Client: This site mixes greasy side chains, charged groups and exposed backbone. How can a binder cover it without leaving polar atoms cut off from water and unpaired? The target is a peptidyl-prolyl cis-trans isomerase from Leyella lascolaii, and the design is a 77-residue minibinder.

Target sequence: MNRKEVYRRQNESFMARMADGEGVRELEGGVLYKVLAEGSGSVVAGPRSIVTVHYTGTLVSGTVFDDSRVRPCPEAFRVDTLIEGLRTALCHMRSGDRWQVFVPWQKGYGRKASGDIPGCSALVFDIELINVE

Starting binder: NFMKNLSLPEALEKIEKLIEEAIKKGDKEYIKIVMYYKQIYTAGGGLLSEEMKKLRKKYAKKIKKLEKKIDEFLEKN

Backbone model:
Amino acid sequence: MNRKEVYRRQNESFMARMADGEGVRELEGGVLYKVLAEGSGSVVAGPRSIVTVHYTGTLVSGTVFDDSRVRPCPEAFRVDTLIEGLRTALCHMRSGDRWQVFVPWQKGYGRKASGDIPGCSALVFDIELINVE
Amino acid sequence: NFMKNLSLPEALEKIEKLIEEAIKKGDKEYIKIVMYYKQIYTAGGGLLSEEMKKLRKKYAKKIKKLEKKIDEFLEKN
Repeated sequence: MNRKEVYRRQNESFMARMADGEGVRELEGGVLYKVLAEGSGSVVAGPRSIVTVHYTGTLVSGTVFDDSRVRPCPEAFRVDTLIEGLRTALCHMRSGDRWQVFVPWQKGYGRKASGDIPGCSALVFDIELINVE
Repeated sequence: NFMKNLSLPEALEKIEKLIEEAIKKGDKEYIKIVMYYKQIYTAGGGLLSEEMKKLRKKYAKKIKKLEKKIDEFLEKN
């Protein structure tokens, strides 16, 4: 088994373990989440919504590949510009929610590397939804 | 809100015009508006689709020039 297959299986095993975690729930496409804080908002994002978020993204190793919290302010994105796994999660979140989201590699960047993210990486996001427009 | 359906080139042009207006008028509220739209099109990256990352790379020089212009304006004001 080559190194890419070993890494892929490690990331898939990670997702399987997280699925059994306390408080972890499943969404479409194998996206998992755990509620860290509940918001009081009533508006749910759609694909064309603009969401304002803080997030920290990590690999299964714990390596941080991006962190909005080290930058000056929350960051805004149109939902349809995001990886599929985050589009799925954000369309289920309410303003004020903070979730830990586990994205299987098929709903992240797939088999190809993207910058510092190796191919077949599961992605872990601590994401806080501040506003939906 | 008026930025909602703009392509990246259209958004960058509008942001540039907003920066020019803010500088000319010394308008601190336009700074806030420009910073908001700058975030939509220039910040972050670790959650963007590969298609969007490629598109931002296509316009990297223009984005970098706009970021610099905004940063310089904010530093002076």

Consultant: All the structures and outcomes here are model predictions, not experimental results. Initially, the loop between the binder's second and third helices places Leu47 among the target's Tyr55, Phe77, Leu82, Leu86 and Phe125. Those helices and the binder's N-terminal loop touch the surrounding surface. Each candidate mutates the running best and is compared with it.

Client: What does A43S do?

Consultant: Predicted affinity increases, making this the running best. In the loop after helix 2, alanine rests against the target's Glu75; serine also reaches Phe77. The binder's Met3 and Gly44 gain backbone hydrogen bonds to the target's Arg78 and Glu75. A small polar side chain plausibly suits this partly charged edge.

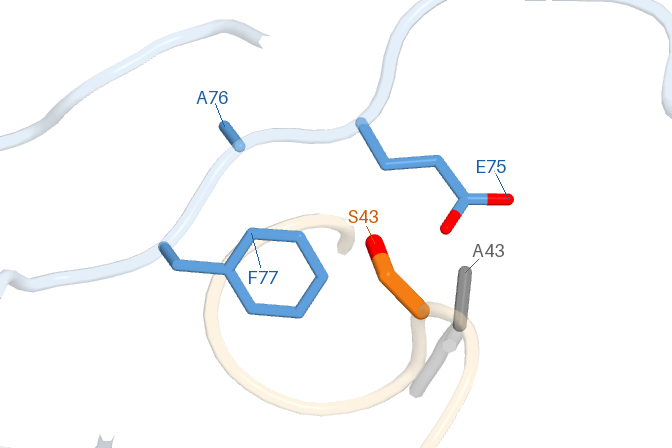
A43S near the target's Glu75, Ala76 and Phe77, with the old side chain gray, the new one orange and target residues blue. Throughout, dashed lines are the polar contacts of just the one model drawn; a bond that most other predictions lack is treated as absent in the text.

Client: How about I40K, L47A and S49V together?

Consultant: Predicted affinity decreases sharply, and no reliable binding arrangement emerges. Lysine puts charge where helix 2 touched the target's Ile50, alanine shrinks the loop's leucine, and valine removes a hydroxyl near the target's Thr81. Any of these could contribute.

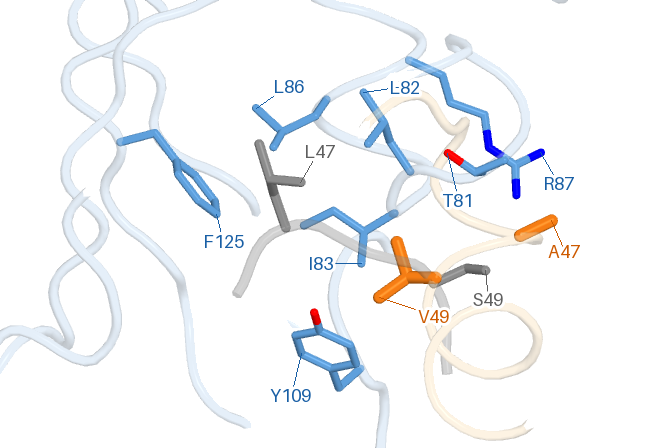
L47A and S49V, laid onto the earlier pose, near the target's Thr81, Leu82, Leu86 and Phe125.

Client: And L47M?

Consultant: Predicted affinity is essentially unchanged, so the running best stays. Methionine fills the same hydrophobic pocket as leucine and keeps the backbone hydrogen bond to the target's Ile83. A flexible, nonpolar chain of similar size seems an adequate substitute.

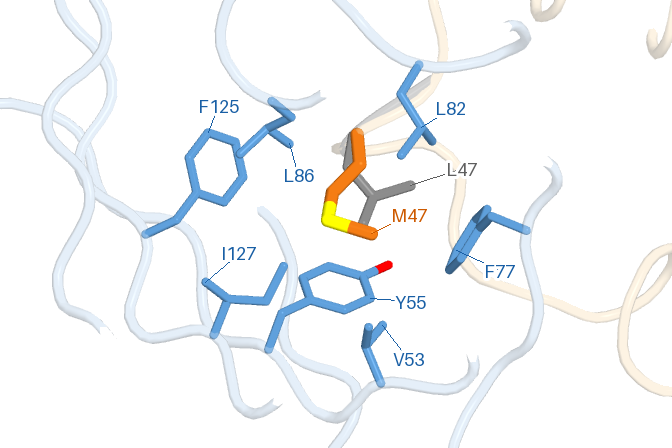
L47M among the target's Tyr55, Phe77, Leu82, Leu86 and Phe125.

Client: What happens with L48V?

Consultant: This increases predicted affinity and joins A43S in the running best. The shorter loop residue gives up the target's Thr81 but retains Phe77 and a backbone hydrogen bond to Tyr109. Some other contacts go, while binder helix 2 gains packing and a hydrogen bond at the target's Ala76, plus a hydrogen bond to Arg78. Less bulk may let that helix settle better.

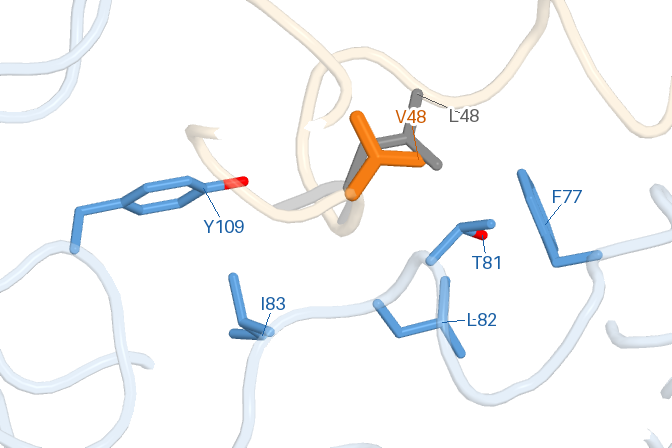
L48V beside the target's Phe77, Thr81 and Tyr109.

Client: What about S49G, next along the loop?

Consultant: Predicted affinity decreases. Serine bonds to the backbone of the target's Thr81 through both its own backbone and its hydroxyl; glycine keeps only the former. That loss, perhaps with added flexibility, may explain why the binder's Leu47 also loses touch with the target's Leu82.

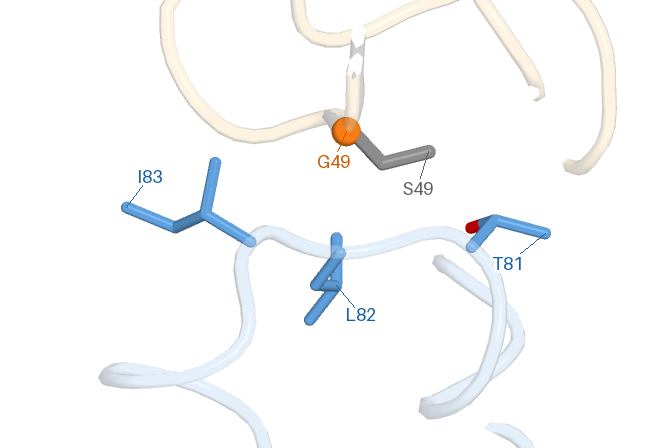
S49G near the target's Thr81, Leu82 and Ile83.

Client: How does F2E fare?

Consultant: It decreases predicted affinity. Neither phenylalanine nor glutamate makes lasting contact with the target from this spot in the N-terminal loop, so the contacts offer no explanation.

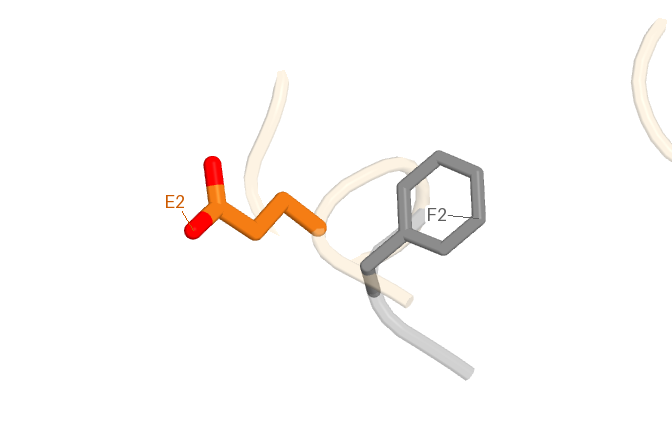
F2E, with no target residue close enough to be drawn.

Client: Suppose we combine L6E, I40F and V48I?

Consultant: Together they decrease predicted affinity. Yet binder position 6 keeps its backbone hydrogen bond to the target's Arg78, position 40 still covers Ile50, Ala76 and Phe77, and position 48 retains Phe77 and Tyr109. The binder's Tyr41 loses its bond to Arg78. Extra bulk might shift the fit, but no mutation can be singled out.

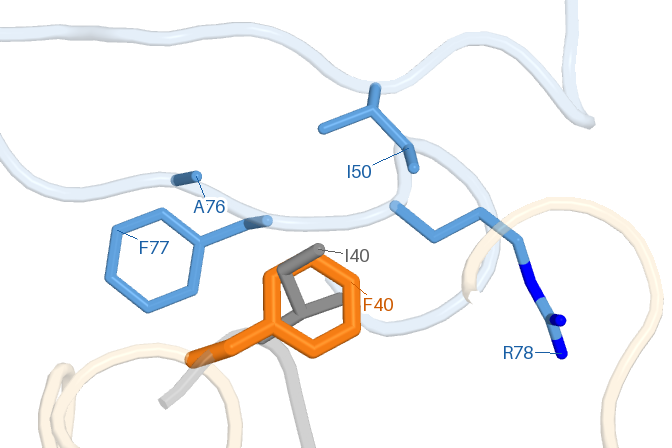
I40F against the target's Ile50, Ala76 and Phe77.

Client: What does the charge reversal K4E bring?

Consultant: A decrease in predicted affinity. This N-terminal lysine lies against the target's Ile50 and hydrogen-bonds to the backbone of Glu133. Glutamate loses both and leans on the target's Arg48, keeping the backbone bond to Arg78. An acid is probably a poorer neighbor for Glu133.

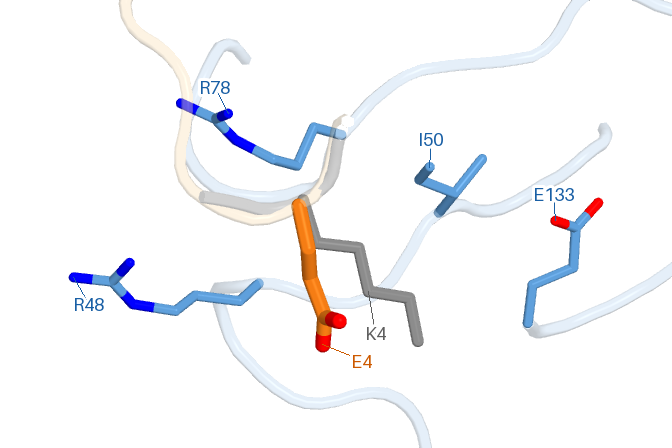
K4E near the target's Arg48, Ile50, Arg78 and Glu133.

Client: And N5L and L6V with S49G?

Consultant: The decrease in predicted affinity is large. Binder position 5 loses its faint contact with the target's Arg48 and Arg78, position 6 its backbone bond to Arg78, and position 49 its hydroxyl bond to Thr81. S49G alone costs less, suggesting that the N-terminal mutations add to the damage.

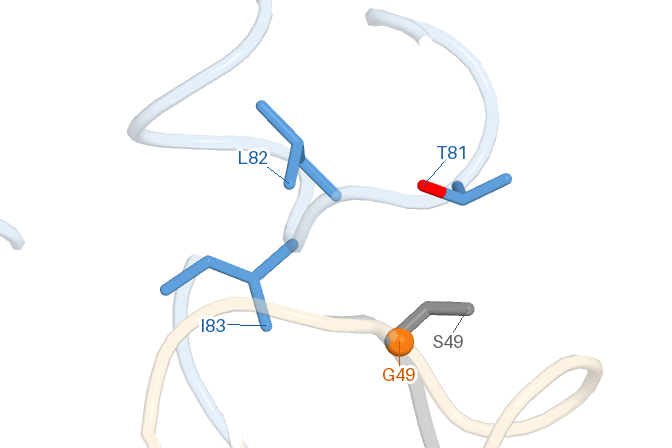
S49G beside the target's Thr81, Leu82 and Ile83.

Client: What if N5L comes with V48I and K53Q?

Consultant: Predicted affinity decreases. Leucine, like asparagine, only grazes the target's Arg48 and Arg78, while isoleucine loses valine's contact with Phe77. In helix 3, glutamine keeps lysine's hydrogen bond to the target's Ser114 but no longer lies against Tyr109, and the binder's Glu50 lets go of Ser114. Reduced packing on both aromatic rings may matter.

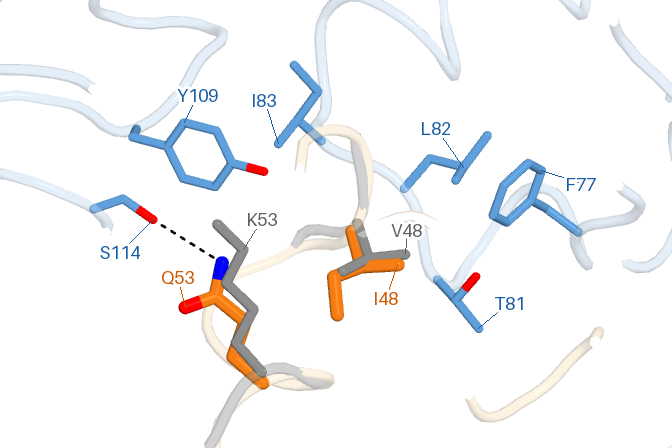
V48I and K53Q near the target's Phe77, Tyr109 and Ser114.

Client: What comes of L47E?

Consultant: Predicted affinity decreases steeply, with no dependable placement of the binder. Leucine's pocket is largely nonpolar, so a carboxylate would probably shed its water with little compensation.

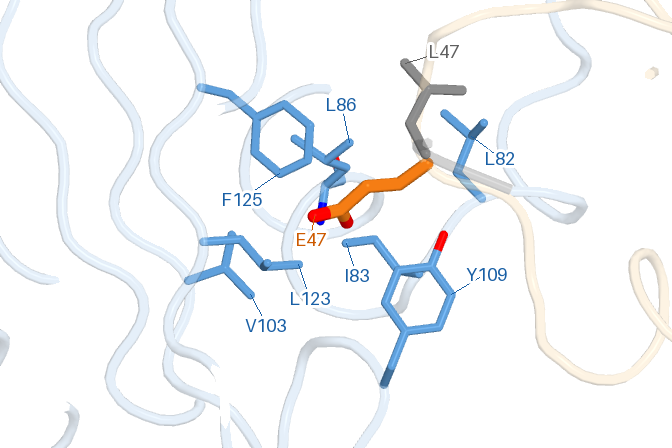
L47E, laid onto the earlier pose, near the target's Leu82, Ile83, Leu86 and Phe125.

Client: How about Q39Y, in helix 2?

Consultant: Here predicted affinity decreases. Glutamine rests on the target's Glu75 and hydrogen-bonds to the backbone of Ala76, whereas tyrosine merely brushes Ala76. The rigid ring seems unable to reach that backbone as a flexible polar chain can.

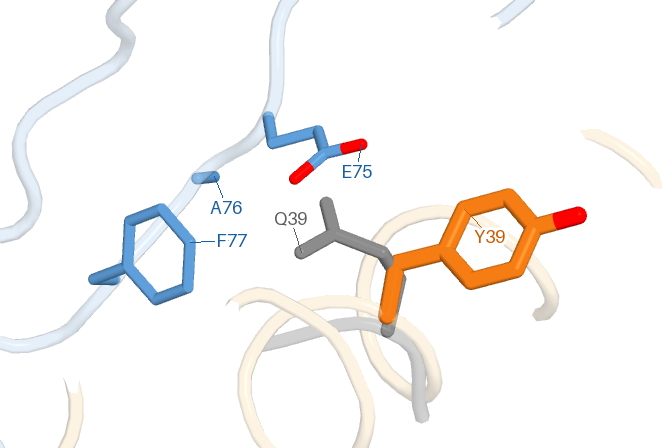
Q39Y near the target's Glu75, Ala76 and Phe77.

Client: And S43T?

Consultant: Predicted affinity holds about level, and serine stays. Threonine only skims the target's Glu75 and Phe77, where serine sits against Phe77. It remains small and keeps a hydroxyl, which may be why it is tolerated.

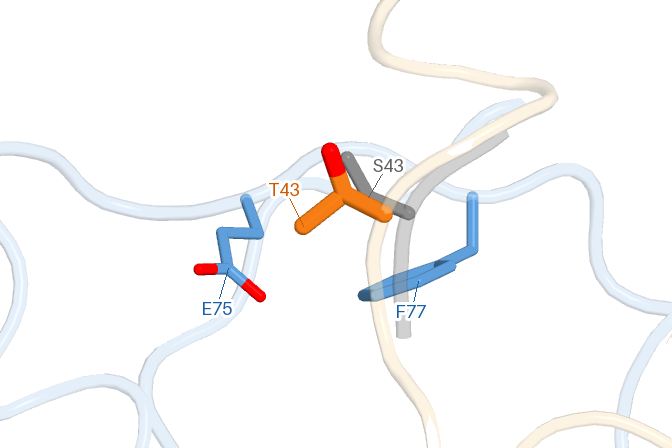
S43T beside the target's Glu75 and Phe77.

Client: What about S43W?

Consultant: It greatly decreases predicted affinity. Tryptophan extends serine's Phe77 contact to the target's Arg71 and Glu75, even hydrogen-bonding to Glu75. Those additions don't explain the result, though such a large ring could strain the loop's fit.

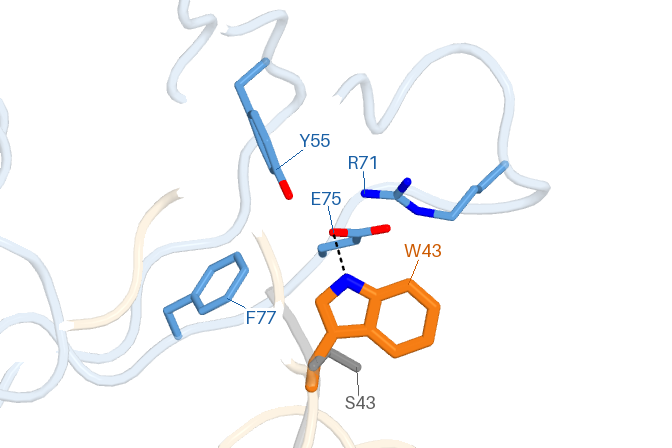
S43W among the target's Tyr55, Arg71, Glu75 and Phe77.

Client: How does L47R do?

Consultant: Predicted affinity decreases drastically, and the complex has no trustworthy model. Arginine brings a long, charged chain to the pocket that leucine fills. Alongside glutamate and methionine, this suggests that the pocket disfavors charge of either sign.

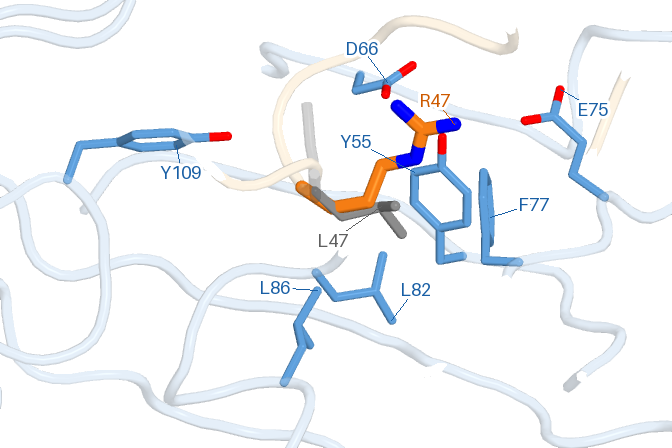
L47R near the target's Tyr55, Asp66, Phe77 and Leu86.

Client: What do Q39R, Y41F and G45D do together?

Consultant: They increase predicted affinity, and all three enter the running best. In helix 2, arginine trades glutamine's contacts for a hydrogen bond to the backbone of the target's Pro74, while phenylalanine drops tyrosine's bond to Arg78. The loop aspartate, like glycine, touches the target's Asp66 and Tyr109 only lightly, and also brushes Tyr55. The N-terminal contacts rearrange too, with the binder's Asn1 bonding to the backbone of the target's Arg48 and Glu133. No single mutation can take the credit.

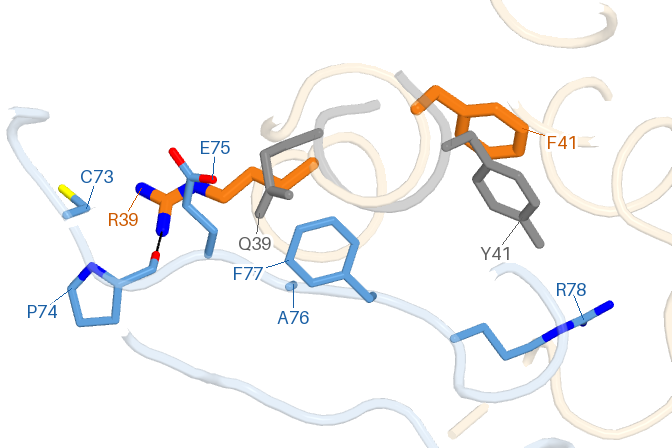
Q39R and Y41F near the target's Pro74, Glu75, Ala76 and Arg78.

Client: And L8Y, in helix 1?

Consultant: That decreases predicted affinity. Leucine nestles against the target's Arg78 and Thr81, but tyrosine holds neither, and the binder's Asn1 loses its new bonds to the target backbone. The larger ring may fit this spot poorly.

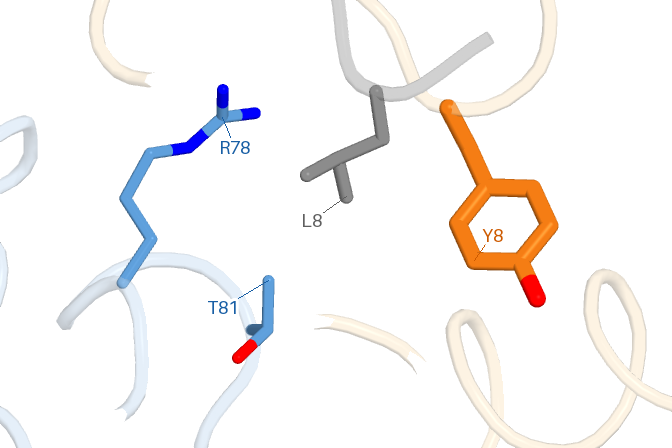
L8Y near the target's Arg78 and Thr81.

Client: What about N1R, R39L and S43R?

Consultant: A large decrease in predicted affinity follows. Binder position 1 loses its contacts with the target's Arg48, Ile50 and Glu133, and leucine cannot make arginine's bond to Pro74. At binder position 43, arginine forms a salt bridge with the target's Glu75, but gives up a bond to the Ala76 backbone and approaches the positive Arg71. Repulsion and lost hydrogen bonds may share the blame.

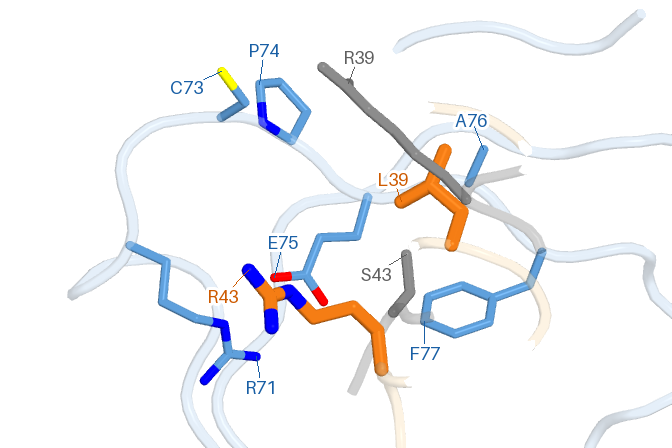
S43R and R39L near the target's Arg71, Pro74, Glu75 and Ala76.

Client: Which design is best overall?

Consultant: The one carrying A43S, L48V, Q39R, Y41F and G45D. Its predicted affinity is far above that of the starting binder, and its interface is modelled with confidence.

Final binder: NFMKNLSLPEALEKIEKLIEEAIKKGDKEYIKIVMYYKRIFTSGDGLVSEEMKKLRKKYAKKIKKLEKKIDEFLEKN

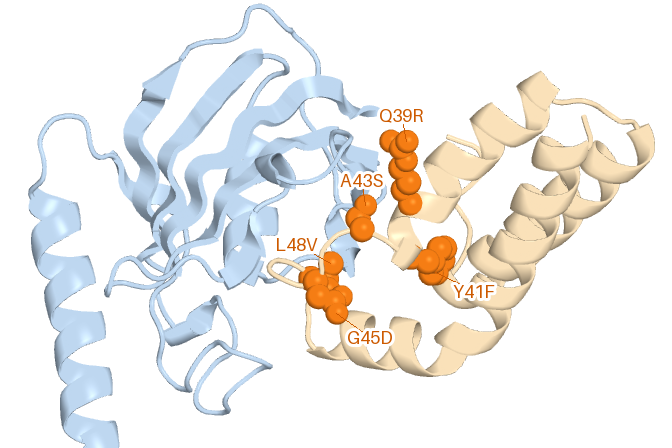
The final complex, with the target pale blue, the binder pale orange and side chains that differ from the start as orange spheres.

Client: So what does this target want from a binder?

Consultant: The predictions favor leucine or methionine at binder position 47, in the pocket of the target's Tyr55, Phe77, Leu82, Leu86 and Phe125. Around it, they favor a compact valine at 48 against the target's Phe77, serine at 49 bonding to the Thr81 backbone, and a small hydroxyl-bearing residue at 43 beside Glu75.

Farther out, they favor a flexible hydrogen-bond donor at binder position 39, leucine at 8, and an N-terminal loop that retains Phe2 and Lys4 and bonds to the target's Arg48, Arg78 and Glu133. The binder's Ile40 and Lys53 also pack against the target, though they are only ever changed in combinations.

The predictions argue against charge at binder position 47, bulk at 43, glycine at 49, glutamate at 2 or 4, and tyrosine at 8 or 39, and they show that extra contacts need not mean a better fit.